User: How can a small helical binder grip a site where long, positively charged side chains lie among hydroxyl groups, exposed backbone and a little nonpolar surface? The target is a transcriptional repressor from Ferrimonas, or possibly one domain of it.

Target sequence: MQFDALLEQAQQKCHAAGGRLTPKRANVLKTLLMANKPLSAYELLELLNRESDTKIQPMSAYRMLDFLVEMQLAHKLNSANKYVACAHIGCHHHHDAQHFVVCENCGTTQEINIDPQLMTQLQQAVADSDFKLLAPQLELSGLCADCQNKV

Starting minibinder: SDEEEQEIEDLIEDELLDMADLMKEFMMKLAAEGPDNERVHREFREQFRKRMKKLRELLERRARNRARQ

The two are predicted to dock like this:
Amino acid sequence: MQFDALLEQAQQKCHAAGGRLTPKRANVLKTLLMANKPLSAYELLELLNRESDTKIQPMSAYRMLDFLVEMQLAHKLNSANKYVACAHIGCHHHHDAQHFVVCENCGTTQEINIDPQLMTQLQQAVADSDFKLLAPQLELSGLCADCQNKV
Amino acid sequence: SDEEEQEIEDLIEDELLDMADLMKEFMMKLAAEGPDNERVHREFREQFRKRMKKLRELLERRARNRARQ
């Protein structure tokens, strides 16, 4: 997928929400896209500072990541405290929550779609135990195809 | 042009936010490591100088662009 087309779509999404994908914010998104794996803020900071004479502070990395998550251009994986670029930047359909499978052996992460009726049943099961589901994003542990073959 | 002015404004916004974060990180490091820590002061002065130079260049670029309009 062409990064230029994705960045243009990301810019349009920010503009529609009243914000702007500034050059530094765009560079963070591009870095997440190029990594092809989830990155911690720490790993992101290391990559951003490798080529820059002005040192980006940890607070700045979190600020830019938070912006991307707010704009639904990136997702935070709470279980690992890492960030991944949204697989659906160019998607015209609304996605209220994104769900993920994470390989316990190699860490590969994929976004998955879950039937809304299944999510409703999950919420009901949680409510039956007098719990309120606060974070509907599922992060499911498993084994990717490559790691399944390794036994 | 209006597109060029917006690009310059975006770059200025990025630098101002980074400058604010640099100031906050500096104050936090002084609180944690002591107000007389020479290394913390030296690192801050170096980064502050570099960021101020970049911000000044962007402001001059904005002034030139506005003069052409």

Reply: Polar groups give up water on binding, so they need well-placed partners in return. Every structure and outcome here comes from prediction, with no affinity measured. The binder's first helix runs past target Arg20 to Lys24 and Gln57 to Arg63, while its second meets the loop around target Lys55. Each mutant carries swaps in the binder and is compared with its parent, the best design so far, called the incumbent.

User: What do Glu13Ile, Asp14Ser and Asp21Gln do together?

Reply: They are computed to be very unfavorable. Binder Asp14 normally hydrogen-bonds to target Thr22 and the Lys24 backbone, and binder Asp21 engages target Ser60 and Arg63, whereas Glu13 only grazes the site. The mutant cannot be placed reliably. Losing the aspartates is a plausible cause, though no swap is isolated.

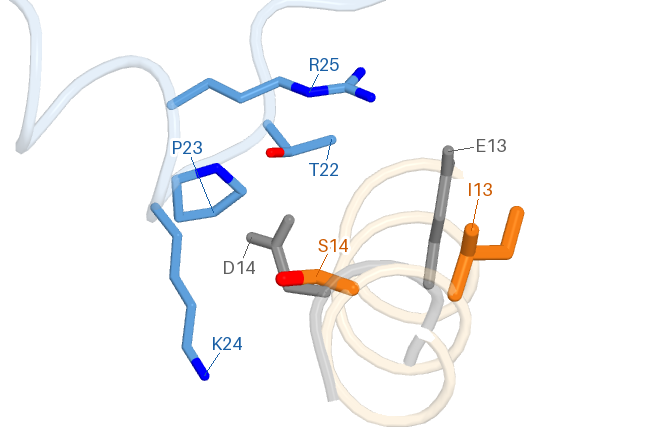
Asp14Ser and Glu13Ile are overlaid on the earlier pose near target Thr22, Lys24 and Arg25, with old side chains gray, new ones orange and target residues blue. These views use one predicted model apiece and draw its polar contacts as dashes; the description keeps to bonds found in a majority of the models.

User: And Leu11Phe, Asp21Glu and Lys24Tyr?

Reply: The modelled interaction gets much weaker, with no dependable binding geometry. In the incumbent, binder Leu11 rests on target Pro23 and binder Lys24 on target Met59. Aromatic rings may fit poorly there, or glutamate may overreach Asp21's partners despite keeping its charge.

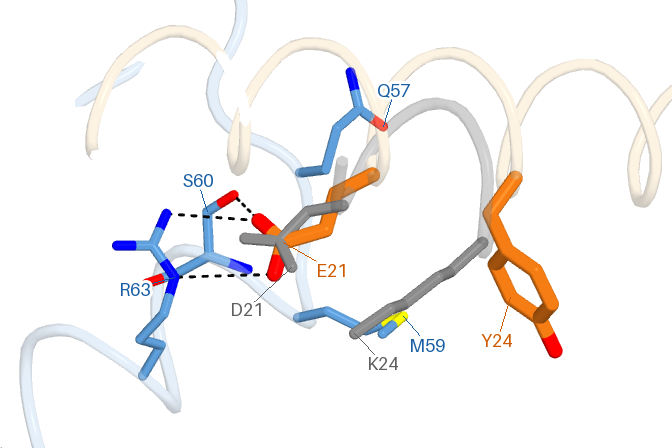
Asp21Glu and Lys24Tyr appear with target Gln57, Met59, Ser60 and Arg63.

User: What about Asp21Gln alone?

Reply: That is computed to be strongly unfavorable, and the docking becomes uncertain. Binder Asp21 lies against target Met59, hydrogen-bonds to Ser60 and forms a salt bridge with Arg63. Glutamine is longer and neutral, so this spot probably suits a short, charged carboxylate.

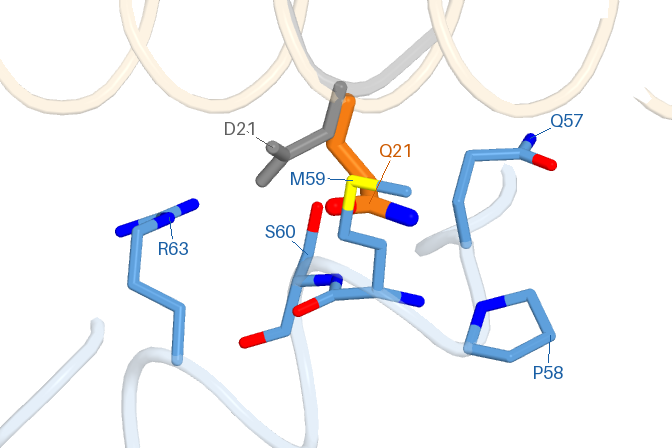
Asp21Gln is overlaid on the earlier pose beside target Met59, Ser60 and Arg63.

User: How does Glu46Arg fare, on the second helix?

Reply: The modelled interaction gets stronger, and this mutant becomes the incumbent. Neither side chain touches the target consistently. Binder Asp10 gains a contact with target Pro23, but nothing local explains the improvement.

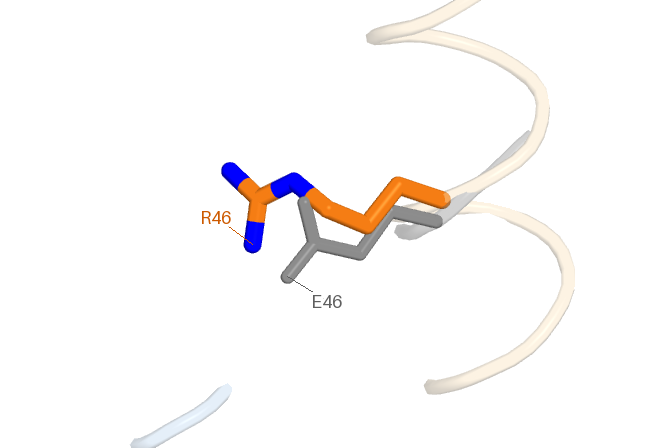
Glu46Arg is shown with no target residue near enough to draw.

User: With Arg46 kept, what of Asp14Ile, Lys50Phe and Arg51Tyr?

Reply: The set is computed to be highly unfavorable, leaving no trustworthy complex. Isoleucine cannot reproduce binder Asp14's side-chain hydrogen bonds. Binder Lys50 and Arg51, which bond to the backbone of target Asp53 and Lys55 respectively, also change, so the damage could come from either helix.

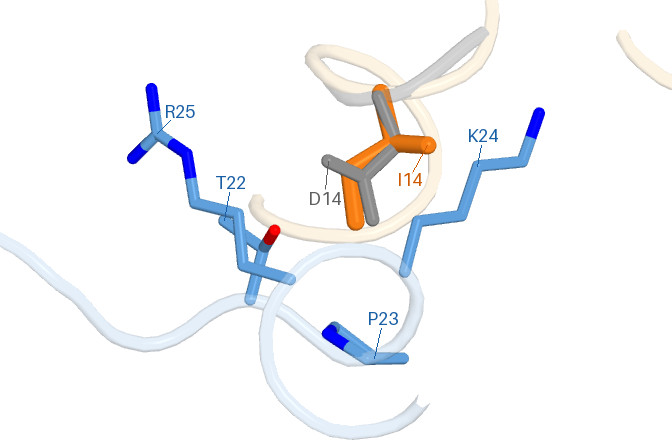
Asp14Ile is laid onto the earlier pose near target Thr22, Pro23 and Lys24.

User: Suppose the swaps are Asp14Gln, Glu15Gln and Lys50Arg.

Reply: A much weaker modelled interaction results, with no clear placement. Binder Asp14 and Glu15 both meet target Lys24 in the incumbent, Glu15 through a salt bridge. Neutralizing them plausibly removes attraction to that lysine, although Lys50Arg may contribute.

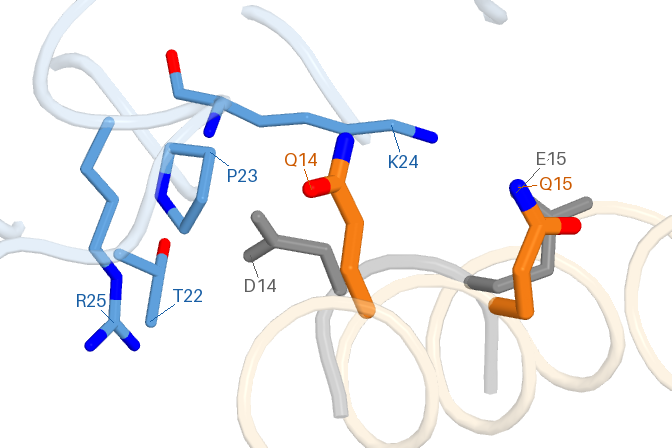
Asp14Gln and Glu15Gln are laid onto the earlier pose by target Thr22 and Lys24.

User: What does Lys50Leu do by itself?

Reply: It is computed to be very unfavorable. Leucine lies against target Asp53 and Thr54 but gives up lysine's hydrogen bond to the Asp53 backbone. Binder Gln47 picks up a bond to that backbone and binder Glu25 gains contact with target Pro58, while binder Asp10 leaves target Pro23. In this background, the gains apparently fail to cover the losses.

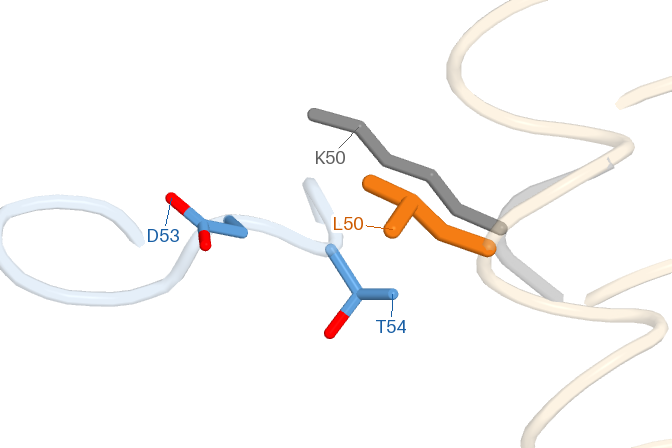
Lys50Leu is shown beside target Asp53 and Thr54.

User: How about Glu13Tyr, Leu22Ile and Lys50His?

Reply: The modelled interaction weakens sharply. The tyrosine reaches target Arg20 and Thr22, but the isoleucine only brushes target Gln57 and the histidine loses the bond to target Asp53. Binder Gln6, Asp18 and Glu25 also lose packing, suggesting a poorer fit along the first helix.

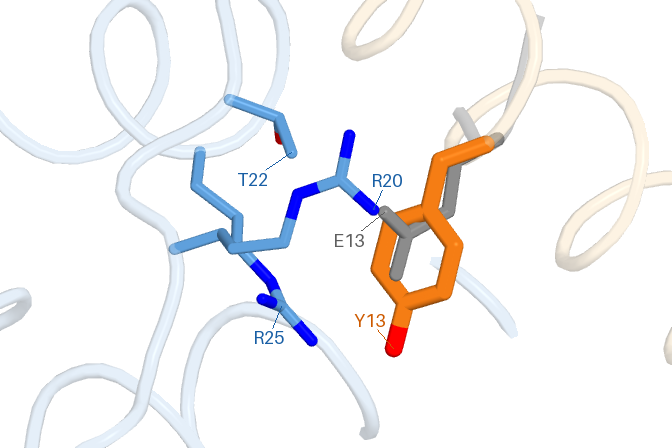
Glu13Tyr appears with target Arg20, Thr22 and Arg25.

User: And Glu15Leu, Met28Leu and Glu43Asp?

Reply: Together they are computed to be strongly unfavorable, and no convincing arrangement emerges. Binder Met28 and Glu43 only skim target Met59 and Lys55. That makes the removal of binder Glu15's salt bridge to target Lys24 the likeliest cause, without proving it.

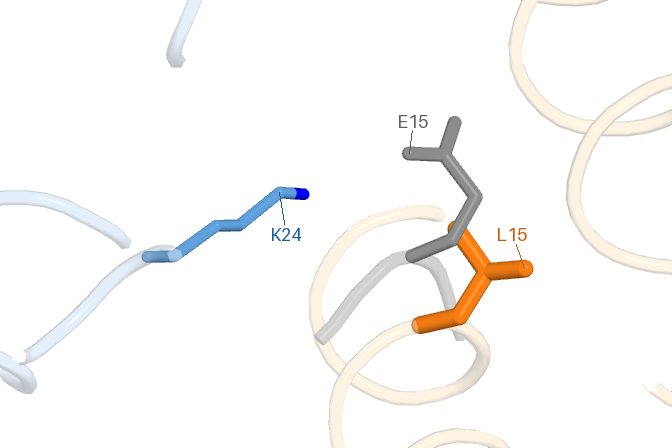
Glu15Leu is shown next to target Lys24.

User: What happens with Leu11Ala, Lys50Leu and Arg51His?

Reply: The modelled interaction gets stronger, so all three join Arg46 in the incumbent. The alanine scarcely reaches target Pro23, and the leucine again meets target Asp53 and Thr54. Histidine preserves arginine's contact with target Thr54 and its bond to the Lys55 backbone, without holding a positive charge near target Lys24.

Relief of that repulsion is a reasonable explanation, but Leu11Ala could matter too. Since Lys50Leu alone does badly, a swap's result in isolation need not predict how a combination fares.

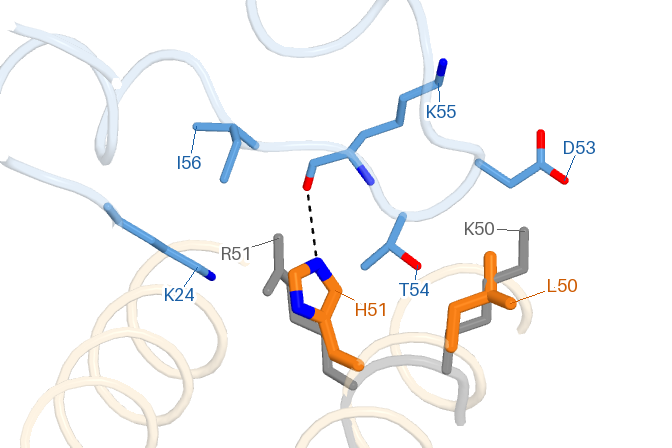
Arg51His and Lys50Leu appear with target Lys24, Asp53, Thr54 and Lys55.

User: From that incumbent, what does Leu17Glu do?

Reply: It is computed to be unfavorable. Glutamate keeps leucine's contact with target Arg63 and adds a salt bridge. However, binder Asp18 loses a hydrogen bond to target Ser60, binder Leu50 leaves target Thr54, and binder Lys54 approaches the like-charged target Lys24. The new pair seems not to repay those costs.

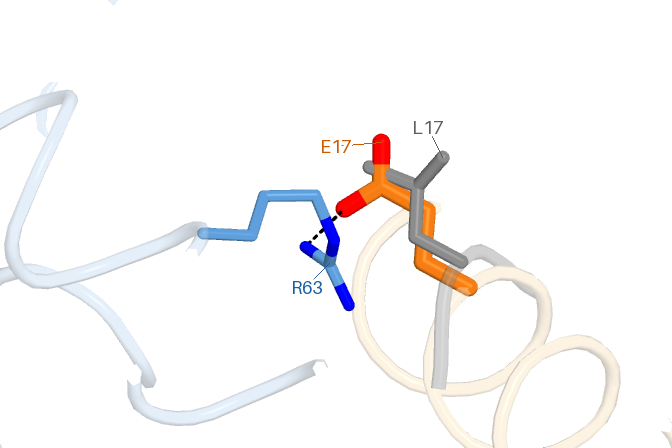
Leu17Glu is shown beside target Arg63.

User: What about Lys24Met on the binder?

Reply: The modelled interaction gets weaker. Both side chains lie against target Met59, so the greasier one gains no new partner. Binder Leu50 loses touch with target Thr54, but the local contacts offer no explanation.

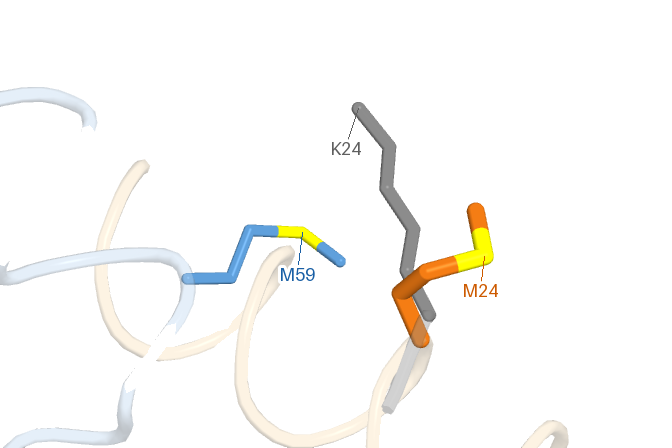
Binder Lys24Met appears beside target Met59.

User: And Gln6Trp?

Reply: This swap is computed to be highly unfavorable. Glutamine nestles against target Arg20, whereas tryptophan hardly touches it, and binder Leu50 again leaves target Thr54. The rigid ring may be unable to follow the arginine as a slim, flexible chain can.

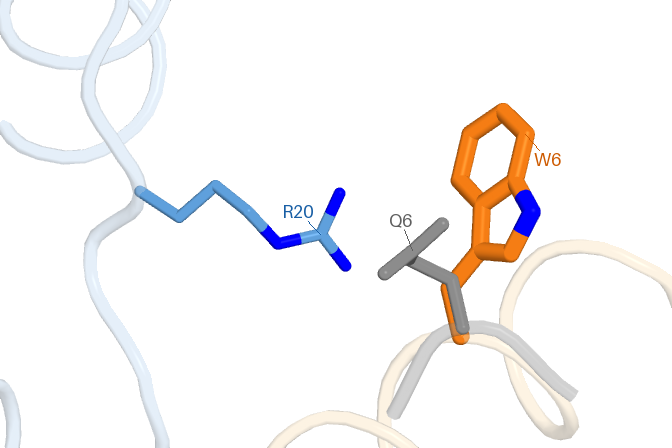
Gln6Trp is shown with target Arg20.

User: How does Asn65His compare?

Reply: The modelled interaction is essentially unchanged, and the incumbent stays. Near the end of the binder's second helix, neither residue has a lasting target contact.

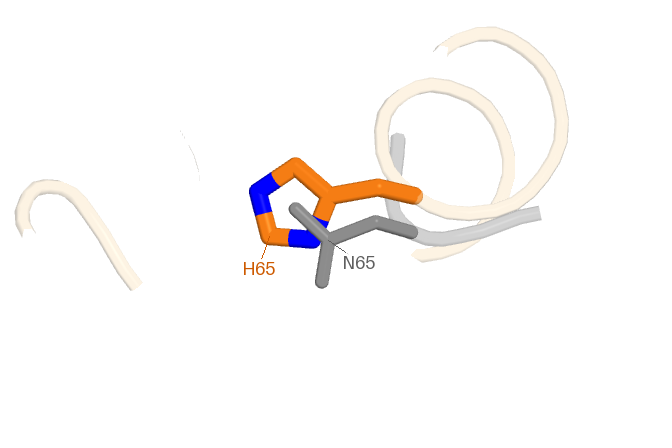
Asn65His is shown with no target residue within drawing range.

User: What comes of Leu17Lys?

Reply: It is computed to be about neutral and is not kept. Lysine still lies along target Arg63, despite bringing its charge near target Arg25. Its hydrocarbon stem may stand in for leucine. Given the glutamate result, simple charge matching is a poor guide here.

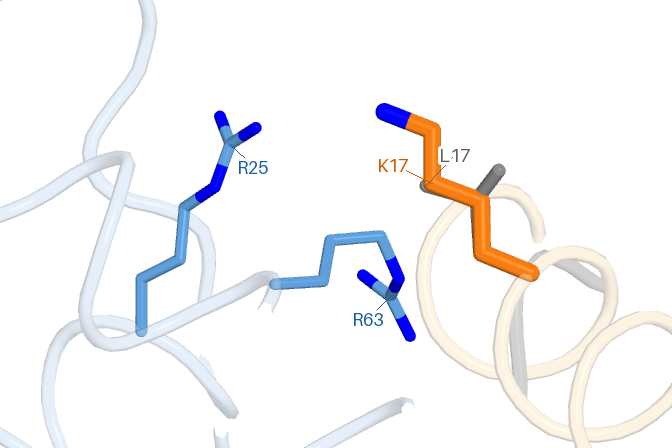
Leu17Lys appears with target Arg25 and Arg63.

User: What if Leu17Glu, Met23Ile and Lys24Met are combined?

Reply: The result is a weaker modelled interaction. The glutamate pairs with target Arg63, the new methionine rests on target Met59, and binder position 23 stays out of steady contact. Meanwhile binder Asp18 loses its bonds to target Ser60 and Arg63, and binder Glu15 its bridge to target Lys24. The added acid may compete with the existing network.

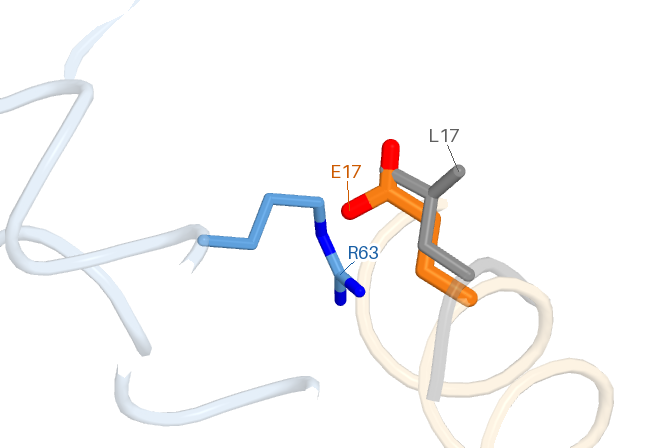
Leu17Glu from this mutant is drawn with target Arg63.

User: And Glu7Arg, Leu17Trp and Asp21Gly?

Reply: They are computed to be very unfavorable, and the binder shifts. The arginine meets target Arg20 and the tryptophan spans target Met59 and Arg63, but glycine abandons the bonds to target Ser60 and Arg63. Binder Asp14 and Asp18 find new partners, while binder Asp10 loses its bridge to target Arg20. Removing Asp21 may release an anchor, though the other swaps could also move the helix.

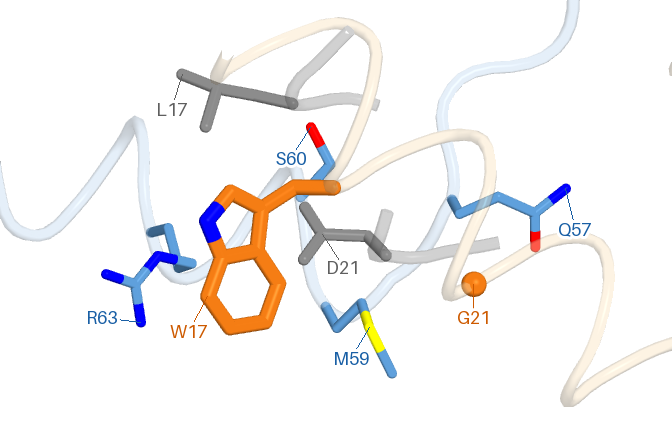
Asp21Gly and Leu17Trp appear with target Gln57, Met59, Ser60 and Arg63.

User: How does Leu50Tyr fare?

Reply: The modelled interaction gets far weaker. Tyrosine adds a hydrogen bond to target Thr54 but loses leucine's contact with Asp53. Binder Gln47 loses its bond to the target Asp53 backbone and its packing against Lys55, and binder Glu25 leaves target Pro58. The larger ring probably disturbs the fit against this loop.

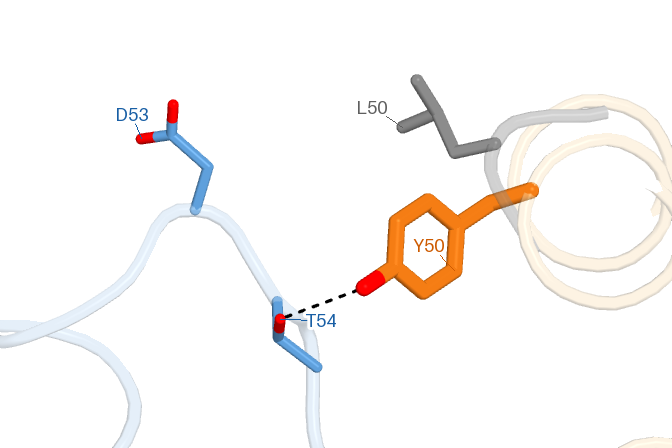
Leu50Tyr is shown beside target Asp53 and Thr54.

User: What does Asp10Thr do?

Reply: It is computed to be strongly unfavorable. Threonine still touches target Arg20 and Thr22 but cannot form the salt bridge to Arg20. Binder Asp14 trades packing on target Thr22 and Lys24, and its Lys24 backbone bond, for a bridge to target Arg25, while binder Asp21 gains contacts. Asp10's charge may help hold the helix in register.

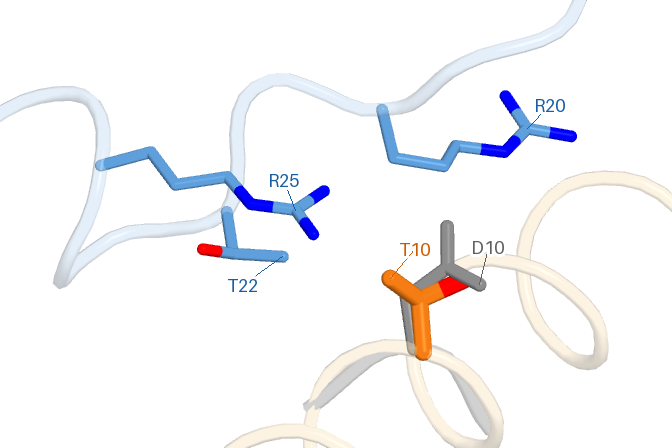
Asp10Thr is shown with the old binder laid onto the new pose, near target Arg20, Thr22 and Arg25.

User: Which design comes out best, and what does this target want?

Reply: The best carries Leu11Ala, Glu46Arg, Lys50Leu and Arg51His. It is computed to be far more favorable than the start, with a confidently predicted interface.

Final sequence: SDEEEQEIEDAIEDELLDMADLMKEFMMKLAAEGPDNERVHREFRRQFRLHMKKLRELLERRARNRARQ

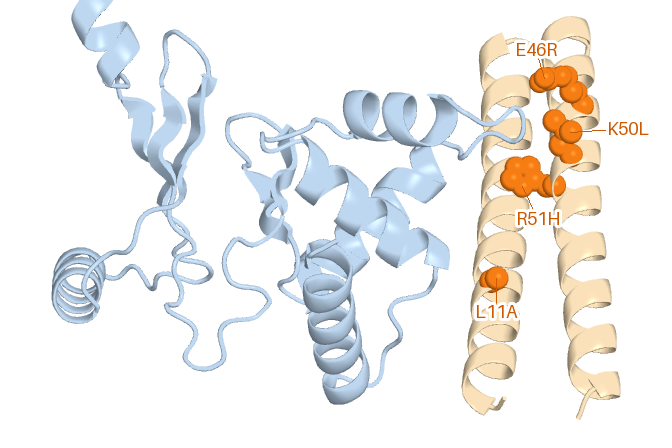
The final complex shows the target in pale blue and the binder in pale orange, with side chains that differ from the start as orange spheres.

The predictions favor precisely placed acids along the binder's first helix. Single swaps most clearly support Asp10, facing target Arg20, and Asp21, facing target Ser60 and Arg63. Contacts and combined swaps suggest keeping binder Asp14 at target Thr22 and binder Glu15 at target Lys24. Contacts also point to binder Asp18, between target Lys24 and Arg63, and binder Glu25, at the target Met59 backbone.

Around these acids, the models favor binder Gln6 against target Arg20, leucine or lysine at binder position 17 against target Arg63, and binder Lys24 against target Met59. On the second helix, binder Gln47 and His51 supply hydrogen bonds to the target loop's backbone, with Leu50 packing alongside, a choice supported only in the company of Ala11 and His51.

The predictions discourage neutralizing the anchoring acids, placing large aromatics at binder positions 6 or 50, and adding a salt bridge or hydrogen bond at the expense of those already in place.